User: A tyrosine sits on the helical face of this target, among isoleucines, leucines and a few charged residues. The protein is NusB, a transcription antitermination protein, from an unclassified Spiroplasma, and the binder is a 65-residue minibinder.

Target sequence: MKNRRETRDKFIQIIYRFFLLSKTQIESIQEVLDGFQVSLDENESKILISLIENIYSYIEKIKPKLDLKWSWERISPIHKSILICGVHEIIEIKNIKAVVIDASLDLSRVYAPSIDPKFLNPILDSF

Starting binder: NPTLAELKKRELDLEYREFMKRLRIRQLEAQGPTGARLRAIKKLRKEIKVLMKQAAKVDAAIAAQ

Backbone model:
């Protein structure tokens, strides 16, 4: 329970830094390997590194799912991170979609409370 | 007058500091309520409000350029 929630927070932080600070994949992978600000076990590190290695593939999968009003460029870094991590959980980890959507909405309420997170639902539901 | 690049760097720094404080609140909440933890959470929320005001000022300065 707490470990899964903590794992999501750790993944969100690293992927958020990737988008926010315009890091390269190599730089973000190095952050995981160095244990920068997050303590990940061996399995978590392997999973997150694989996510980072495929991050542009996830972006390509998300873009066609966006409403006509949205473009990837207009989505904030925190929501980009939530979407990437959520899609990865649904398609690669194969976690229950409803659980991932609920967790993703909660993450948005925690980290971006001024923005209505409802737009995340149809995007994640399409995977 | 700060440059657009300096303002954007300031905006990113403020946003990241905000995120880290929200993460800390989430960690404290997960440990359960104590008087000390509740006081720490209240302080973090106040600090977040200050950061949000600073970010709004930076955003306004960026928009004015």
């Amino acid at each position: 329970m707490k470990n899964r929630r903590e794992t999501r927070d750790k993944f969100i932080q690293i992927i958020y830094r990737f988008f926010l600070l315009s890091k390269t994949q190599i730089e973000s992978i190095q952050e995981v390997l160095d244990g920068f600000q997050v303590s990940l076990d061996e399995n978590e590190s392997k999973i997150l590194i694989s996510l980072i290695e495929n991050i542009y593939s996830y972006i390509e999968k998300i873009k066609p799912k966006l409403d006509l009003k949205w473009s990837w460029e207009r989505i904030s870094p925190i929501h980009k991170s939530i979407l990437i991590c959520g899609v990865h959980e649904i398609i690669e980890i194969k976690n229950i979609k409803a659980v991932v959507i609920d967790a993703s909405l909660d993450l948005s309420r925690v980290y971006a409370p001024s923005i209505d997170p409802k737009f995340l639902n149809p995007i994640l539901d399409s995977f | 007058n700060p440059t657009l690049a300096e303002l954007k760097k300031r905006e990113l720094d403020l946003e990241y500091r905000e995120f880290m404080k929200r993460l800390r609140i989430r960690q404290l909440e997960a440990q359960g309520p104590t008087g000390a933890r509740l006081r720490a959470i209240k302080k973090l929320r106040k600090e977040i409000k200050v950061l949000m005001k600073q970010a709004a000022k930076v955003d306004a300065a960026i928009a004015a350029q």

How does the binder meet this surface?

Model: Through its first helix, which runs from the target's Leu20, past Tyr16 and Tyr111, to Asp9 and Arg5. All structures and outcomes here are model predictions, so experiments might show otherwise. Each design mutates the binder and is compared with the baseline, the best design so far.

User: Say we engineer Glu15 to Asp and Arg26 to Trp into the binder. Gain, loss, or no real change?

Model: A large predicted loss, with no reliable binding pose. In the baseline, Glu15 hydrogen-bonds to the target's Tyr16, and Arg26 forms a salt bridge with its Asp9. Tryptophan cannot replace that charge pairing, but the paired mutations leave the blame unassigned.

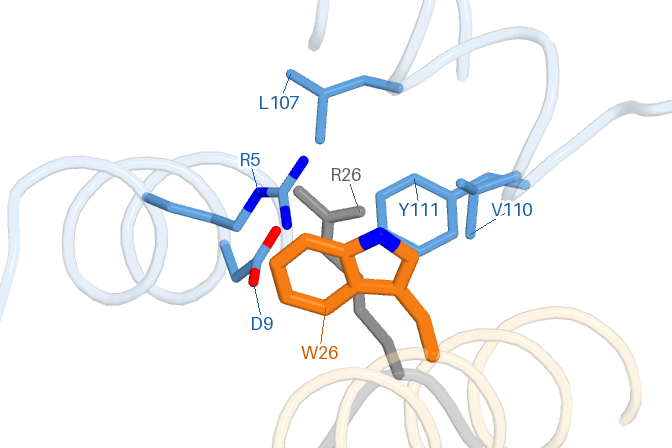
Arg26 to Trp near the target's Arg5, Asp9 and Val110, with the old side chain gray, the new one orange and target residues blue. Each close-up shows one of several predicted models, with close polar atoms joined by dashes; the description keeps to bonds found in a majority of the models.

User: Should Phe19 to Tyr be avoided?

Model: Yes, predicted binding drops sharply, and the model cannot place the binder with confidence. Phe19 nestles among the target's Ile12, Gln13, Tyr16, Ile78 and Tyr111. This largely nonpolar pocket may have neither room nor a partner for an added hydroxyl.

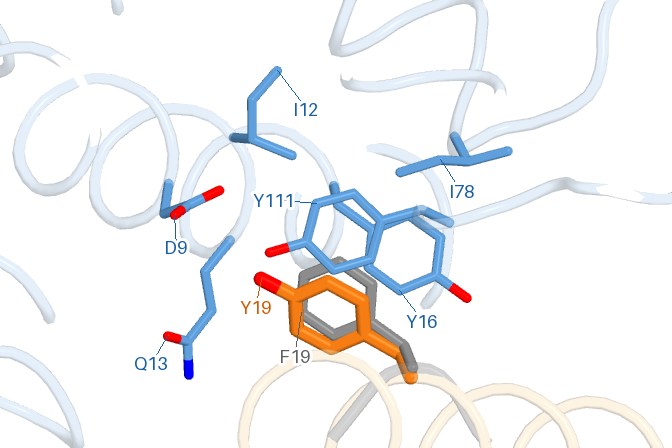
Phe19 to Tyr, overlaid on the earlier pose, among the target's Ile12, Tyr16, Ile78 and Tyr111.

User: Is Phe19 to Gly likely to gain or lose affinity?

Model: It is predicted to lose a great deal, again without a dependable pose. Glycine presumably leaves the pocket empty, and its flexibility may also loosen the binder's helix.

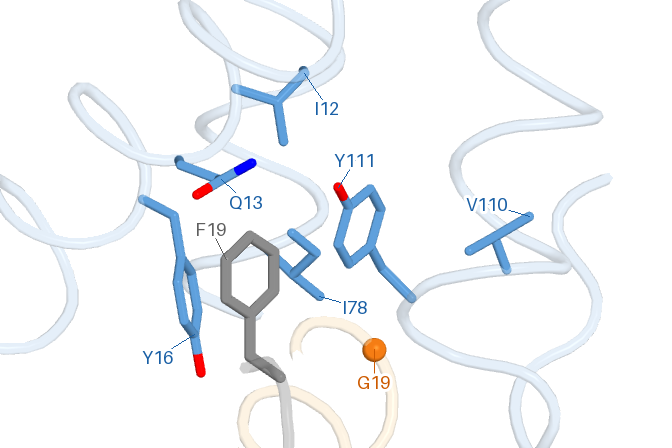
Phe19 to Gly beside the target's Ile12, Tyr16, Ile78 and Tyr111.

User: Is the Ala30 to Asp design a stronger binder than the baseline?

Model: Yes, it is predicted to be stronger, and it becomes the baseline. Ala30 has no consistent contact, whereas aspartate forms a salt bridge with the target's Arg5. That pairing apparently outweighs the nearby negative charges of the target's Glu6 and Asp9.

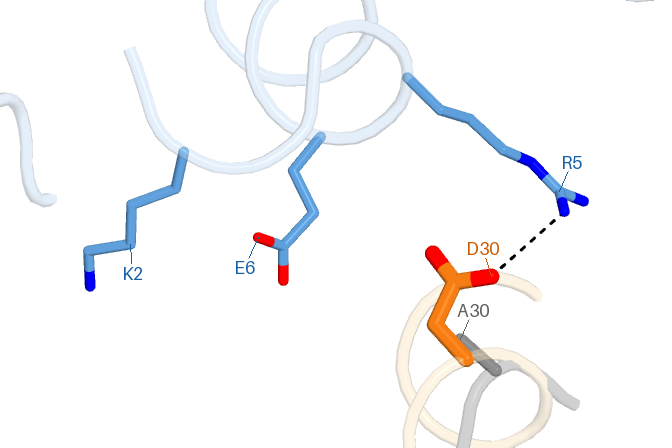
Ala30 to Asp near the target's Lys2, Arg5 and Glu6.

User: Categorise Arg22 to His: affinity-enhancing, affinity-reducing, or neutral?

Model: Strongly affinity-reducing in the prediction. Arg22 lies against the target's Tyr111 and Pro113. Histidine keeps both contacts and even adds a hydrogen bond to the backbone of the target's Val110, so the contacts do not explain the drop.

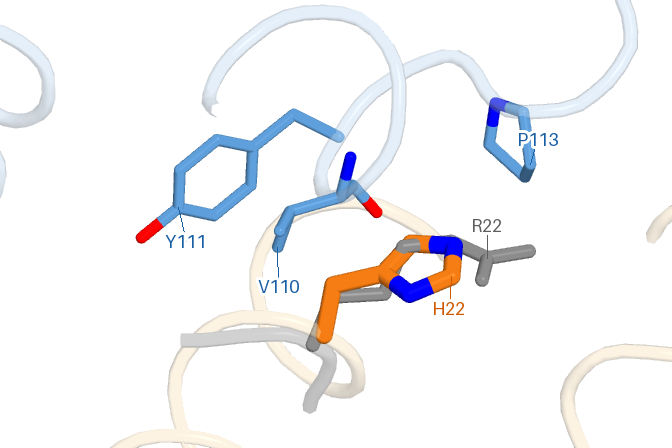
Arg22 to His beside the target's Val110, Tyr111 and Pro113.

User: Would swapping the baseline for the binder's Tyr16 to Ser design improve our hit?

Model: No, it is a predicted setback. The binder's tyrosine hydrogen-bonds to the target's Arg17 and Gln37 and rests on Arg17 and Leu20. Serine only grazes the target's Tyr16 and Leu20, and the binder's Glu15 loses its hydrogen bond too. Serine is probably too small to cover this patch.

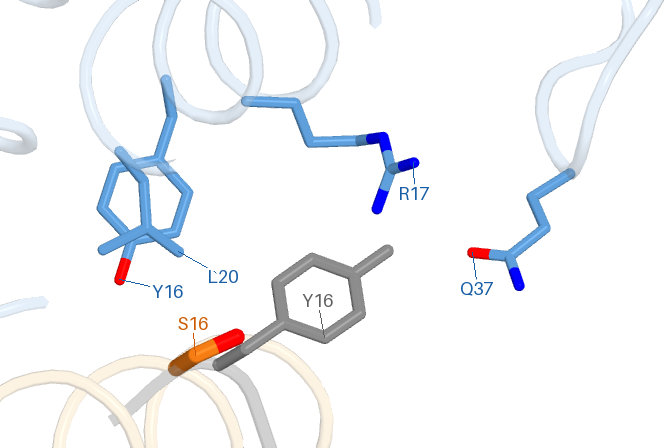
The binder's Tyr16 to Ser near the target's Tyr16, Arg17, Leu20 and Gln37.

User: Suppose we introduce Leu23 to Glu. Does binding rise, fall or hold?

Model: It falls steeply in the model, and no convincing pose emerges. Leu23 fits against the target's Asp9, Gln13 and Tyr111. Glutamate would trade that nonpolar packing for a negative charge beside Asp9, a likely source of repulsion.

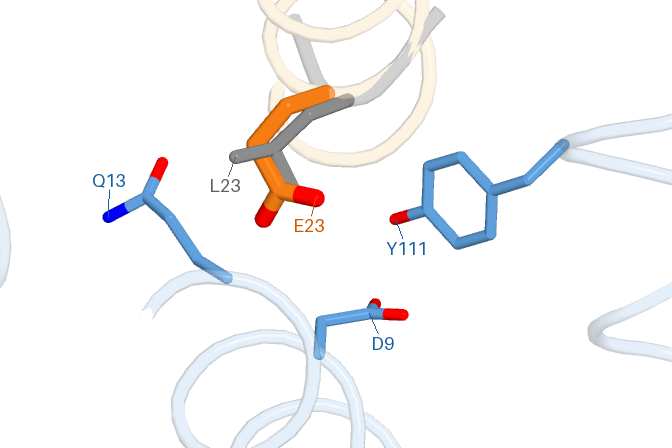
Leu23 to Glu, overlaid on the earlier pose, by the target's Asp9, Gln13 and Tyr111.

User: Should we avoid Leu23 to Ile?

Model: Yes, computed binding drops. Isoleucine still touches the target's Gln13 and Tyr111 but misses Asp9, and the binder's Met20 loses its contact with Gln13. Branching closer to the backbone seems to give a poorer fit, despite the similar size.

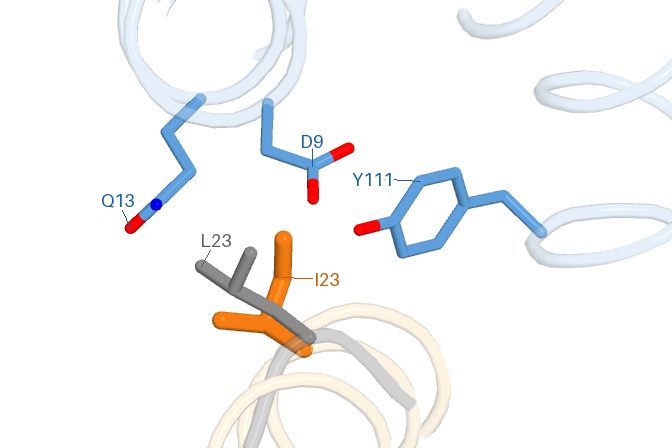
Leu23 to Ile against the target's Asp9, Gln13 and Tyr111.

User: Assess Phe19 to Trp with Leu23 to Ser. Is affinity likely to rise or fall?

Model: A large fall is predicted, with no trustworthy pose. Both original residues press on the target's Gln13 and Tyr111. Tryptophan may crowd the pocket while serine leaves a gap beside it, but their effects cannot be separated.

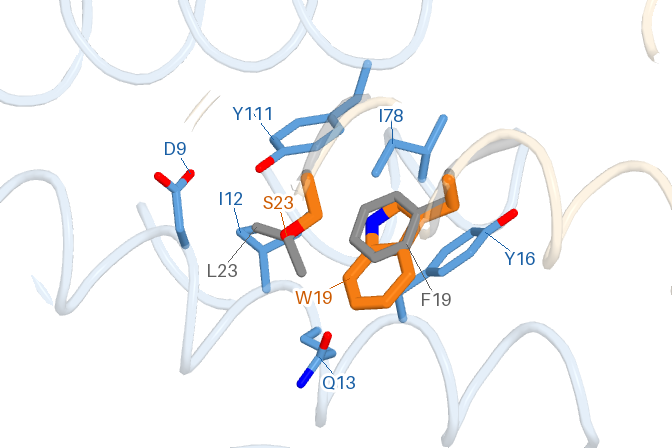
Phe19 to Trp and Leu23 to Ser, overlaid on the earlier pose, near the target's Ile12, Gln13, Tyr16 and Tyr111.

User: Does Arg22 to Lys with Leu23 to Ala make a stronger binder?

Model: No, a much weaker one by prediction. Lysine keeps the target's Tyr111 and hydrogen-bonds to its backbone, but loses Pro113. Alanine retains only Tyr111, giving up Asp9 and Gln13. The binder's Glu15, Met20 and Arg26 also shed contacts, suggesting a looser interface to which either mutation could contribute.

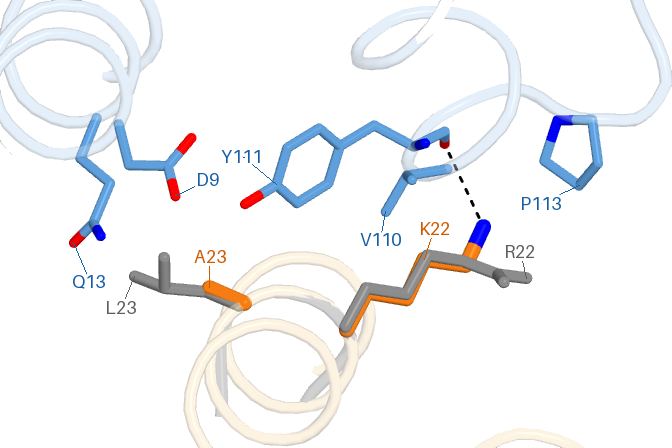
Arg22 to Lys and Leu23 to Ala near the target's Asp9, Gln13, Tyr111 and Pro113.

User: How would you classify the effect of Met20 to Asp on affinity?

Model: Neutral in the model, so the baseline keeps methionine. Met20 leans on the target's Gln13, while aspartate just brushes Gln13 and Gln37. The binder's Tyr16 gains a hydrogen bond to Gln13, which may offset the lost packing.

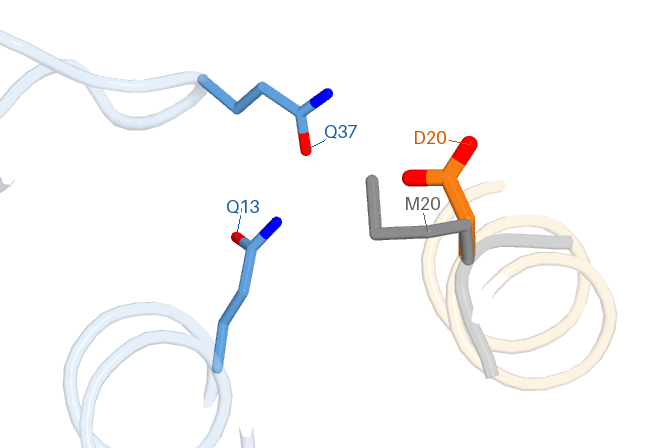
Met20 to Asp beside the target's Gln13 and Gln37.

User: Would Glu11 to Lys with Glu18 to Asp improve our hit?

Model: Yes, it is a predicted improvement, and both mutations join the baseline. Neither glutamate holds a steady contact, nor does Lys11, and Asp18 only skims the target's Tyr111. The binder's Asp30 is no longer close to the like-charged target Glu6, but its Glu15 loses its hydrogen bond and packing with the target's Tyr16. These shifts do not clearly explain the gain, and neither mutation can take the credit.

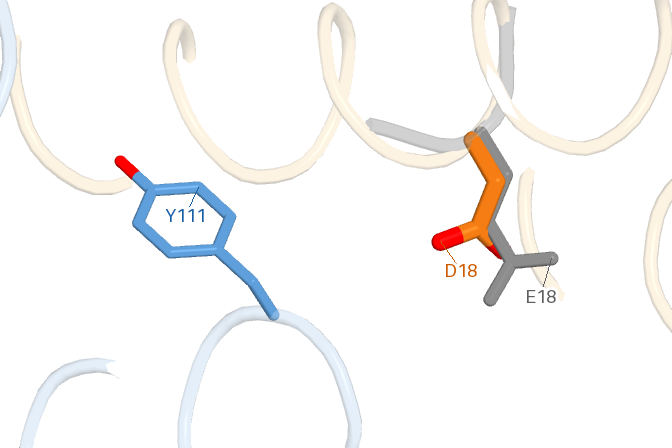
Glu18 to Asp near the target's Tyr111.

User: Say we put in Phe19 to Ile. Gain, loss, or no real change?

Model: A large computed loss. Isoleucine touches the target's Tyr16 and Ile78 but no longer Ile12, Gln13 or Tyr111. Elsewhere, the binder's Tyr16 loses its hydrogen bond to the target's Gln37, and its Arg26 loses a salt bridge to Asp106. The pocket appears to need the ring's shape as well as its nonpolar character.

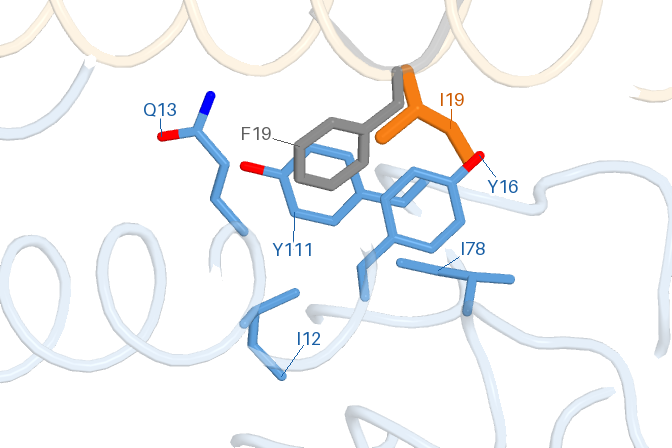
Phe19 to Ile among the target's Ile12, Gln13, Tyr16, Ile78 and Tyr111.

User: Should Leu12 to Phe with Leu23 to Ile be avoided?

Model: Yes, predicted binding declines. Phe12 sits on the target's Leu20, as leucine does. Ile23 again misses the target's Asp9, and the binder's Met20 again leaves Gln13. Since Ile23 alone sets back an earlier baseline, it is the likelier cause.

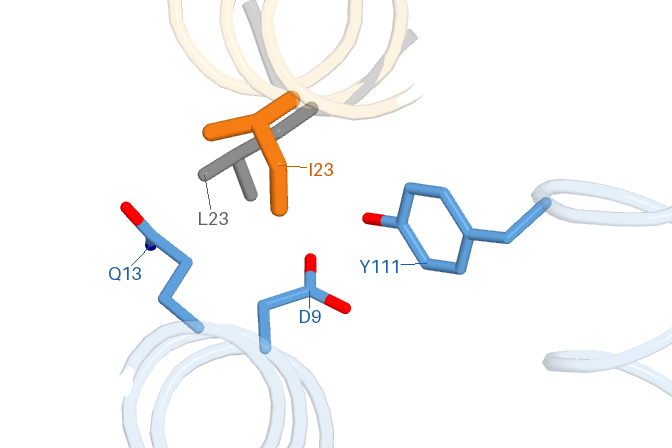
Leu23 to Ile beside the target's Asp9, Gln13 and Tyr111.

User: Is the binder's Tyr16 to Phe likely to gain or lose affinity?

Model: It is expected to lose affinity. The ring stays on the target's Arg17 and Leu20, but the hydrogen bonds to Arg17 and Gln37 disappear, along with contact with the target's Tyr16. A new salt bridge from the binder's Glu29 to the target's Arg5 does not make up for it. A ring here may need the hydroxyl to seat it well.

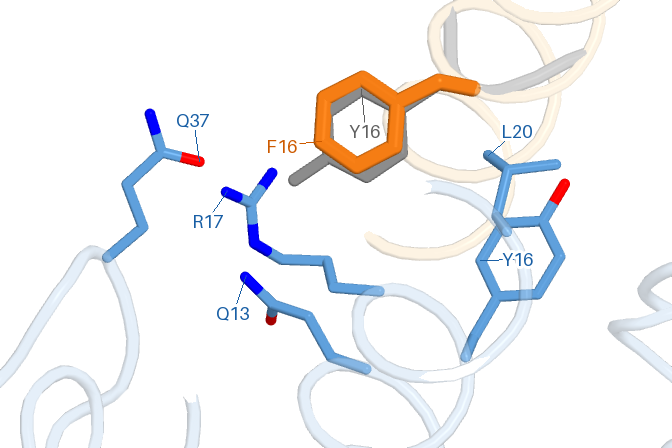
The binder's Tyr16 to Phe near the target's Tyr16, Arg17, Leu20 and Gln37.

User: Is the design with Phe19 to Leu and Arg26 to Ile stronger than the baseline?

Model: No, it is predicted to be far weaker, and its pose is uncertain. Leucine removes the ring from the pocket, while isoleucine cannot form Arg26's salt bridges with the target's Asp9 and Asp106. Either change could be responsible.

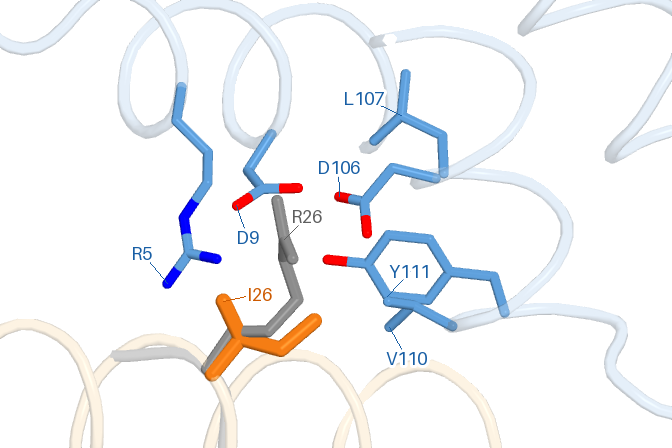
Arg26 to Ile, overlaid on the earlier pose, near the target's Arg5, Asp9, Asp106 and Val110.

User: Categorise Glu15 to Asp on its own: enhancing, reducing, or neutral?

Model: Affinity-enhancing in the prediction, and it is carried forward. In this baseline, Glu15 only grazes the target's Tyr16 and Leu20. The shorter aspartate settles against Leu20, perhaps a neater fit. This casts suspicion on Trp26 in the first design, although the background differs.

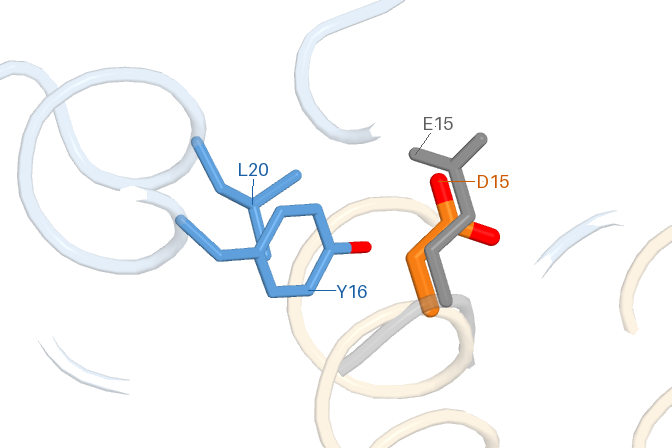
Glu15 to Asp beside the target's Tyr16 and Leu20.

User: Would swapping in Leu12 to Lys with the binder's Tyr16 to Leu improve our hit?

Model: Yes, the model predicts an improvement, and both are kept. Lys12 maintains contact with the target's Leu20, plausibly through its long carbon chain. Leu16 gives up the contacts with the target's Arg17 and Gln37 but lies against its Tyr16 and Leu20, and the binder's Arg22 gains contact with Val110. Those hydrogen bonds seem dispensable in this combination, though neither mutation is isolated.

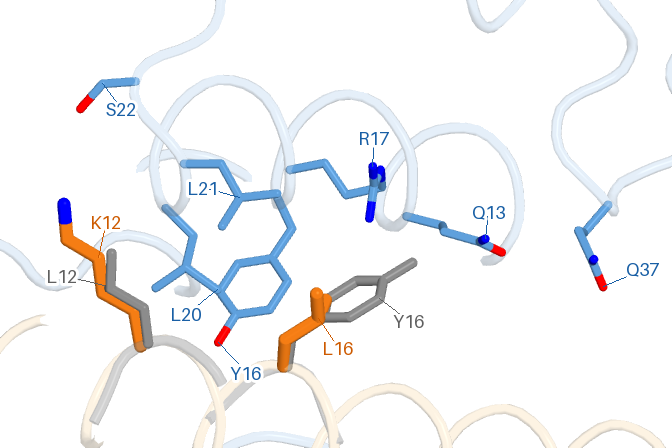
The binder's Leu12 to Lys and Tyr16 to Leu near the target's Tyr16, Arg17, Leu20 and Gln37.

User: Which design is best overall?

Model: That last one, which is predicted to bind far better than the start and has a confidently modelled interface. It carries Glu11 to Lys, Leu12 to Lys, Glu15 to Asp, Tyr16 to Leu, Glu18 to Asp and Ala30 to Asp.

Final binder: NPTLAELKKRKKDLDLRDFMKRLRIRQLEDQGPTGARLRAIKKLRKEIKVLMKQAAKVDAAIAAQ

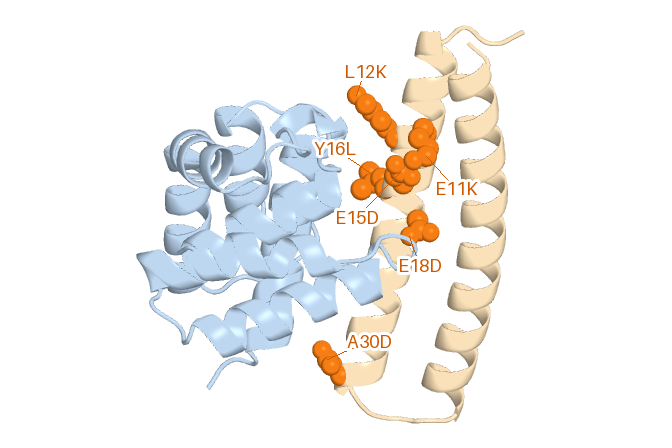
The final complex, with the target pale blue, the binder pale orange and side chains that differ from the start as orange spheres.

User: What does this target want from a binder?

Model: The predictions favor a helix with Phe19 in the pocket formed by the target's Ile12, Gln13, Tyr16, Ile78 and Tyr111. Next to it, they favor the binder's Leu23 against the target's Asp9, Gln13 and Tyr111, and its Arg22 along Val110, Tyr111 and Pro113. Every design that replaces one of these three fares worse, even with a close relative.

At the charged end, they favor Asp30 paired with the target's Arg5, which the binder's Glu29 also engages. Arg26 bridges to the target's Asp9 and looks worth keeping, though it is only ever changed alongside another residue.

The other end allows more variety: the binder's Lys12, Asp15 and Leu16 all cover the target's Leu20, with Lys12 and Leu16 supported only as a pair. Binder position 20 tolerates methionine or aspartate.

The predictions argue against a hydroxyl or a smaller side chain at binder position 19, histidine at 22, a negative charge or early branching at 23, and serine or phenylalanine at 16.